# Substitutions in a minibinder against a Rhizobium NUDIX protein

The target is a NUDIX domain-containing protein from Rhizobium.

Target sequence: MTPISVKAIGLVWHQGRLLAAEVPDGQGRVAGVRPLGGSIEFGELSEVALKREFMEELGVEIEIVGGPQVFENLYTFGGVPGHEVIFVFEVKFPLEQSMTGDHIVFHESDGTRNVARWYHPDELDRDGYPELYPKGLKSALAKLKLADPN

Starting minibinder: GIREERNDFVDKLFEFLRKAAEEKGLSPEGFKKLVREIMRKSGPLAFEEIRKVEEAPEEEREAAEKEAVKNLREIYKRFRKIAEEMIDEMVAAQ

All structures and binding outcomes here are computed, and none has been measured in an experiment.

## The binder helices and the target strands

In silico, the N7D/P44R variant's affinity declines sharply relative to the starting design, the first running best. Binder Asn7 hydrogen-bonds to the backbone of target His103 and Val105, whereas Asp7 bonds only to His103, plausibly because aspartate lacks the amide's donor. Binder Pro44 rests on target Met55, which Arg44 only grazes. Either substitution could be responsible.

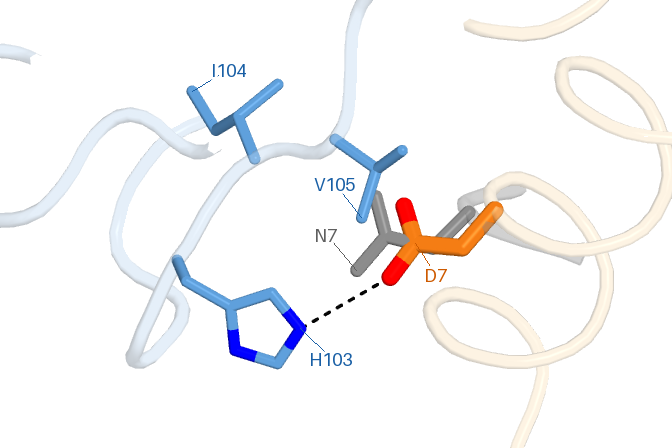
N7D beside target His103, Ile104 and Val105, with the old side chain gray, the new one orange and target residues blue. Dashes in these pictures mark polar contacts in a single prediction; the text goes by what most predictions agree on, which may be fewer bonds.

Introduced into this binder, D11E/F14Y is a predicted setback for binding. Binder Glu11 keeps the salt bridge to target Arg113 but loses aspartate's hydrogen bond to His107. Binder Tyr14 adds a bond to the backbone of target Gly111, apparently too little to compensate.

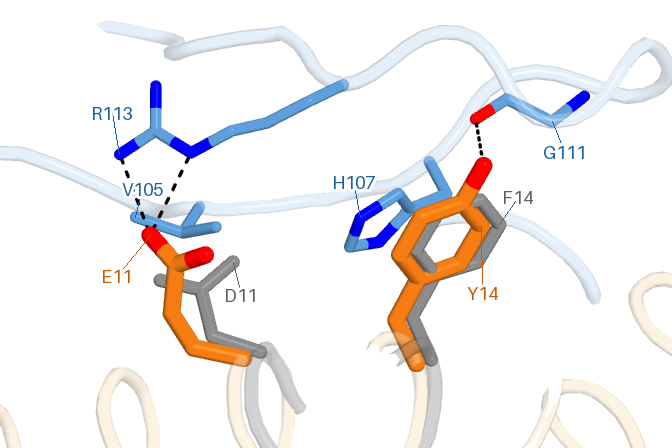
D11E/F14Y with target Val105, His107, Gly111 and Arg113.

Given E55L, the variant is expected to surpass the running best in binding the target. Binder Glu55, on helix 2, hardly reaches target Leu95, while Leu55 settles against it, and binder Glu54 gains contact with target Gln97. A nonpolar partner probably suits this loop leucine better than a carboxylate. E55L is carried forward.

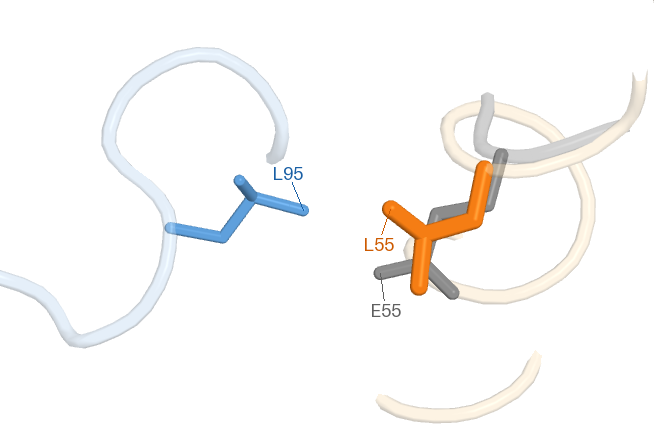
E55L with target Leu95.

## Around target Glu41, Glu56 and Gly111

The modeled binding verdict for F31S/R36E is that it worsens. Binder Arg36 forms salt bridges with target Glu41 and Glu56, despite the target's nearby Arg52. Glu36 loses them, a likely cost of reversing the charge. Binder Ser31 also gives up phenylalanine's faint contact with target Ser109, so the cause is not isolated.

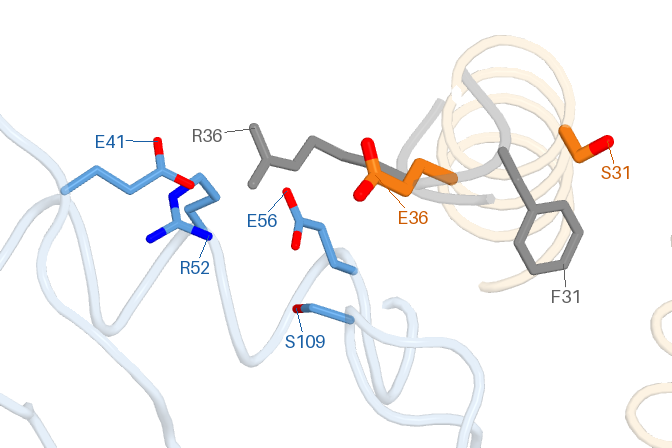
F31S/R36E with target Glu41, Arg52, Glu56 and Ser109.

The computed affinity of R6T/F14Y declines relative to the running best. Binder Arg6 hydrogen-bonds to the backbone of target Val105, but the shorter Thr6 makes no lasting contact. Binder Tyr14 again bonds to target Gly111, and again the pair as a whole loses ground.

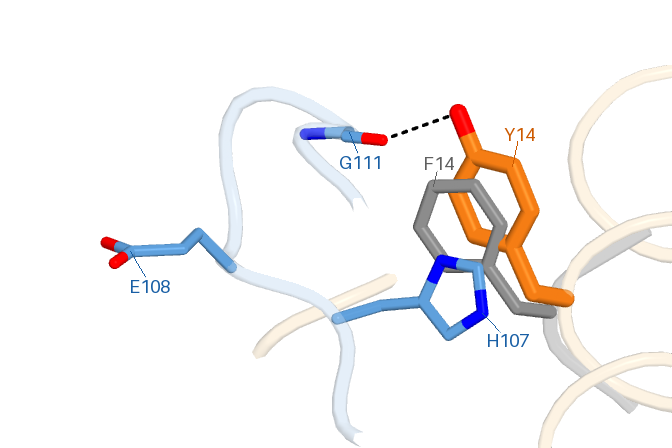
F14Y with target His107, Glu108 and Gly111.

In this binder, F14V/R36K is a large predicted setback. Binder Val14 retains phenylalanine's contact with target His107 but not with Gly111. Binder Lys36 keeps the salt bridge to target Glu41, while target Glu56 pairs with binder Arg40 instead. Contacts with target Gly59, Gln97 and Ser98 also fall away, suggesting a wider shift.

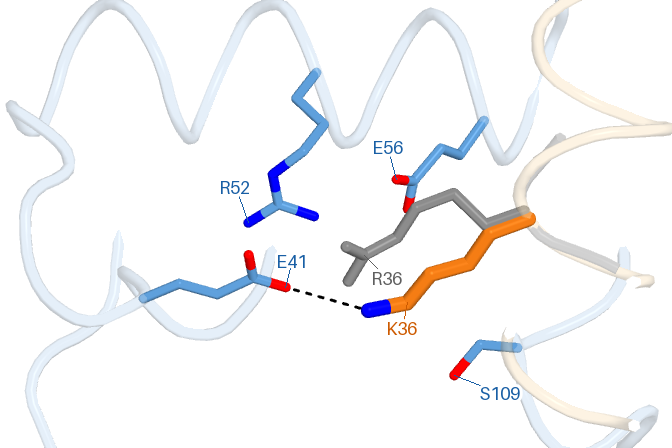
R36K with target Glu41, Arg52, Glu56 and Ser109.

## The target loop around Ser98

With A21S/F47Y, the design is expected to bind better than the running best. Binder Tyr47 preserves the ring's packing against target Val60, Ser98 and Met99 and adds a hydrogen bond to Ser98. Binder position 21 has no stable target contact before or after, so the hydroxyl is the likelier explanation, though it is not tested alone. Both substitutions are kept.

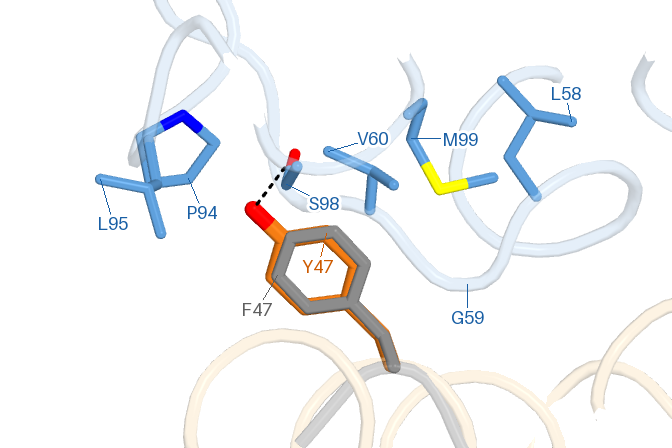
F47Y with target Val60, Pro94, Ser98 and Met99.

For Y47T/L55V, the computed binding verdict is steady. Binder Thr47 trades the ring's contacts for hydrogen bonds to the backbone of target Leu58 and Gly59, plus packing against Gln97. Binder Val55 meets target Glu96 in place of Leu95. The new contacts may offset the lost ones, and the running best is unchanged.

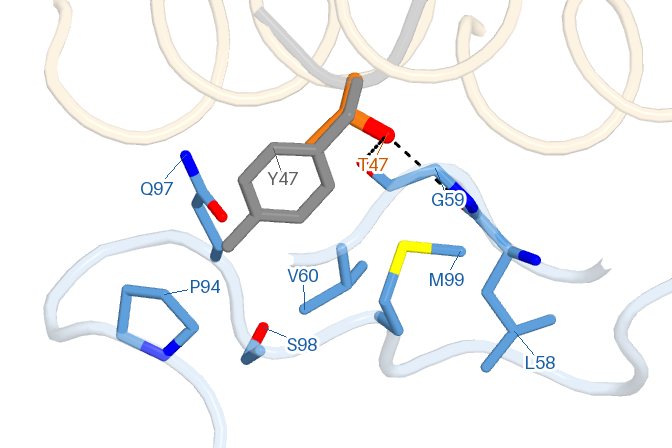
Y47T with target Leu58, Gly59, Val60, Gln97 and Ser98.

In silico, the R3L/F14V variant's affinity improves over the running best. Binder Arg3 bonds to the backbone of target Gln97 and Ser98, whereas Leu3 lies against Met99, Gly101 and Ile104, a largely nonpolar patch that plausibly suits it. Binder Val14 stays on target His107, and binder Phe31 gains contact with target Asp110 and Gly111. F14V also appears in an earlier unfavorable pair, so its own contribution is unclear. Both substitutions are carried forward.

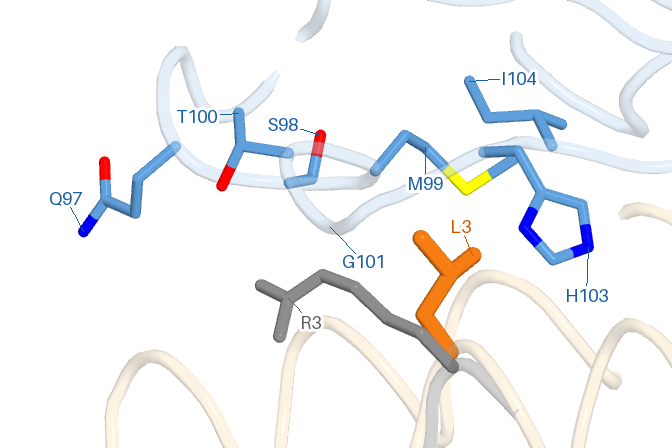
R3L with target Gln97, Ser98, Met99, Gly101 and Ile104.

## Near target Leu58 and Ser109

Introduced alone, G43D is a major setback for predicted binding. Binder Gly43 just brushes target Leu58 and Gly59, and with Asp43 the binder cannot be placed reliably. There are no new contacts to interpret, but the site may lack room for a charged side chain.

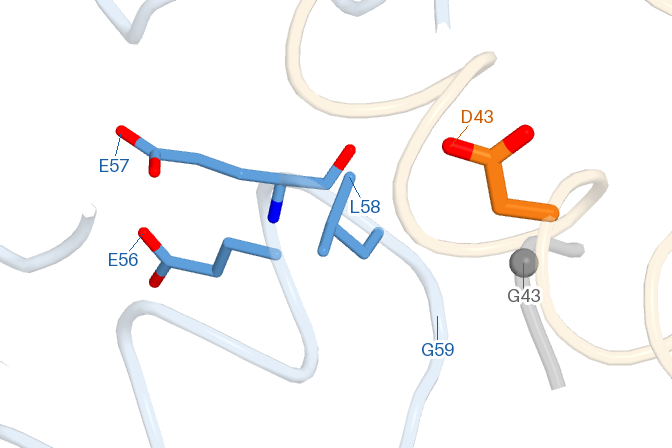
G43D with target Glu56, Glu57, Leu58 and Gly59.

Given V35M/E54G, the variant is expected to roughly equal the running best. Binder Met35 touches target Ser109 as valine does, while binder Gly54 gives up most of glutamate's packing with target Leu95 and Gln97. Both positions seem tolerant, and neither substitution is kept.

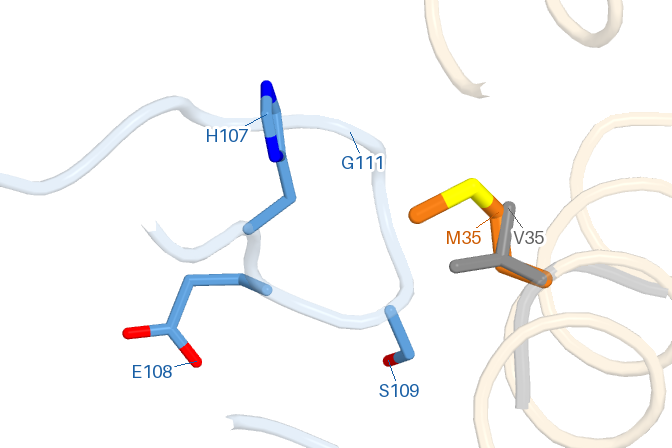
V35M with target His107, Glu108, Ser109 and Gly111.

The modeled affinity of R6M/D11Y falls far below that of the running best. Binder Arg6 bonds to the backbone of target Glu57 and Val105, and binder Asp11 engages target His107 and Arg113. The variant yields no trustworthy binding arrangement, so loss of this polar network is only an inferred cause.

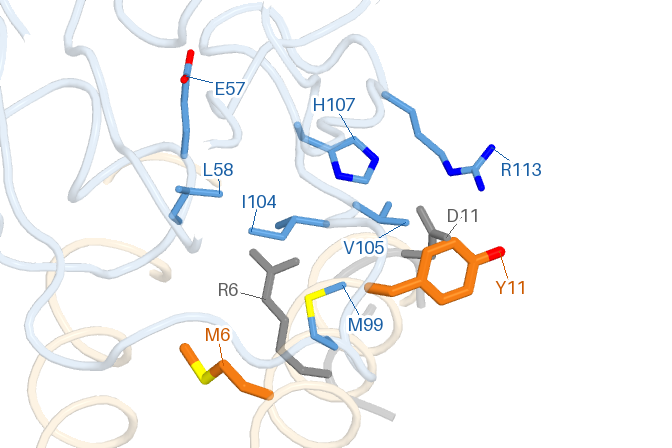
R6M/D11Y with target Glu57, Met99, Val105, His107 and Arg113.

## The target from Pro94 to Asp110

Placed in this binder, I50Q/R51Q is predicted to be neutral for binding. Binder Gln50 replaces isoleucine's packing on target Ser98 with a hydrogen bond to its backbone and contact with Met99. Binder Gln51 lies against target Leu95 as arginine does. Contacts lost by binder Arg6 and Tyr47 may cancel any gain, and the running best stands.

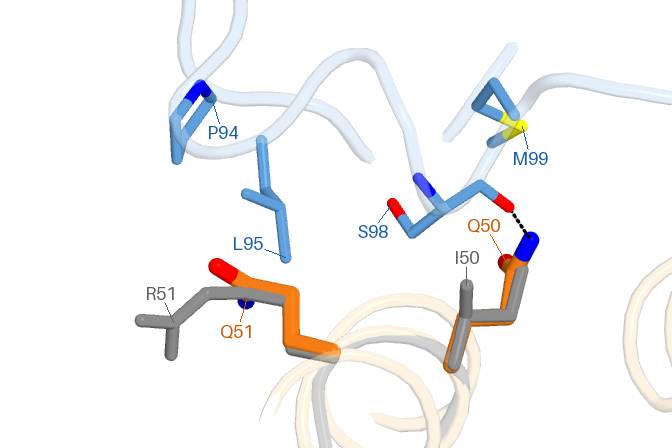
I50Q/R51Q with target Pro94, Leu95, Ser98 and Met99.

With N7F/Y47F, the design is expected to fall far short of the running best. Binder Phe7 touches target His103, Ile104 and Val105 but cannot make asparagine's bonds to their backbone. Binder Phe47 loses the hydrogen bonds to target Ser98 and the Leu95 backbone, and binder Leu3 loses part of its packing. Nonpolar contact seems a poor replacement for these bonds, though the two effects cannot be separated.

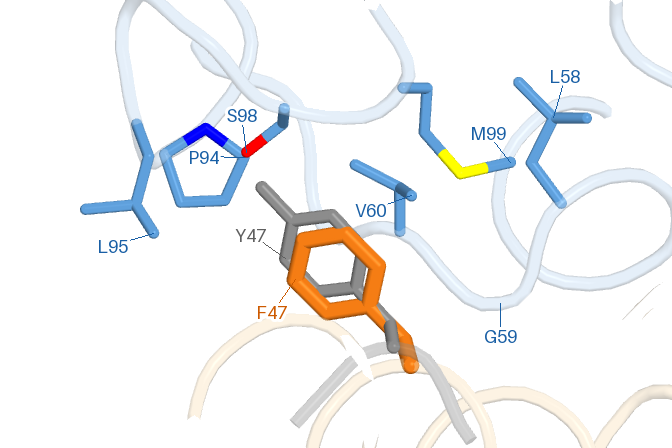
Y47F with target Val60, Pro94, Leu95, Ser98 and Met99.

The predicted binding verdict for K32L/R51S is steady. Binder Leu32 keeps lysine's contact with target Asp110 but not with Ser109, and binder Ser51 scarcely reaches target Leu95. Binder Asp11 also loses its bond to target His107, suggesting that this bond is dispensable here. The pair is not kept.

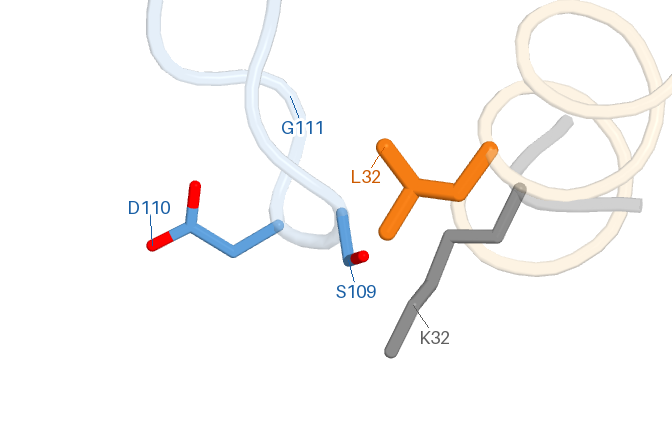
K32L with target Ser109, Asp110 and Gly111.

In silico, the R6F/R18P variant's affinity drops steeply relative to the running best. Binder Phe6 stays against target Met99 but loses arginine's bonds to the Glu57 and Val105 backbone. Binder Pro18 loses arginine's bond to the backbone of target Asp110 and may also distort helix 1.

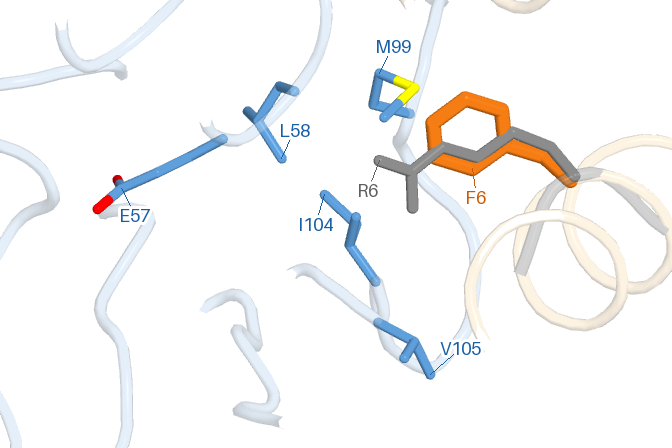
R6F with target Glu57, Leu58, Met99, Ile104 and Val105.

## The whole interface

The best design overall carries R3L/F14V/A21S/F47Y/E55L. It is predicted to bind far better than the starting design, and its interface is modeled with confidence.

Final sequence: GILEERNDFVDKLVEFLRKASEEKGLSPEGFKKLVREIMRKSGPLAYEEIRKVELAPEEEREAAEKEAVKNLREIYKRFRKIAEEMIDEMVAAQ

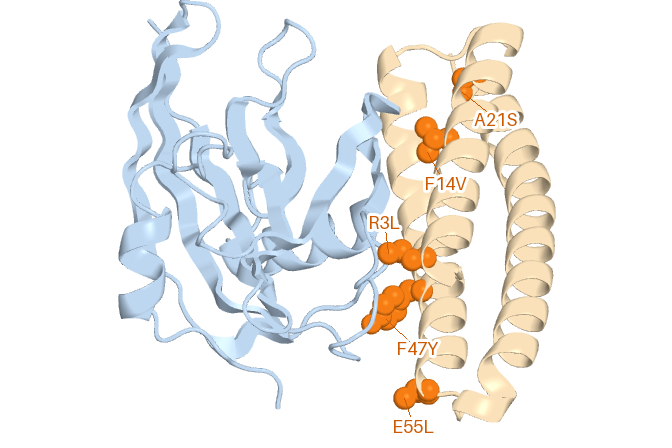
The final complex, with the target pale blue, the binder pale orange and side chains that differ from the start as orange spheres.

On binder helix 1, the predictions favor a polar center. Arg6 and Asn7 bond to the target backbone around Val105, Asp11 pairs with target Arg113, and Arg18 reaches the backbone of target Asp110. Beside these, a nonpolar binder Leu3 covers target Met99 and Ile104, and valine can suffice at binder position 14.

On binder helix 2, they favor Arg36 facing target Glu41 and Glu56, glycine at position 43, and leucine at 55 against target Leu95. Binder position 47 appears to suit a side chain that both packs and hydrogen-bonds, such as tyrosine or possibly threonine. Binder positions 32, 35, 50, 51 and 54 tolerate the replacements tried.

The predictions argue against aspartate at binder position 43, a charge reversal at 36, proline within helix 1, and replacing the polar side chains at 6, 7 and 11. Apart from G43D, these cautions rest on paired substitutions.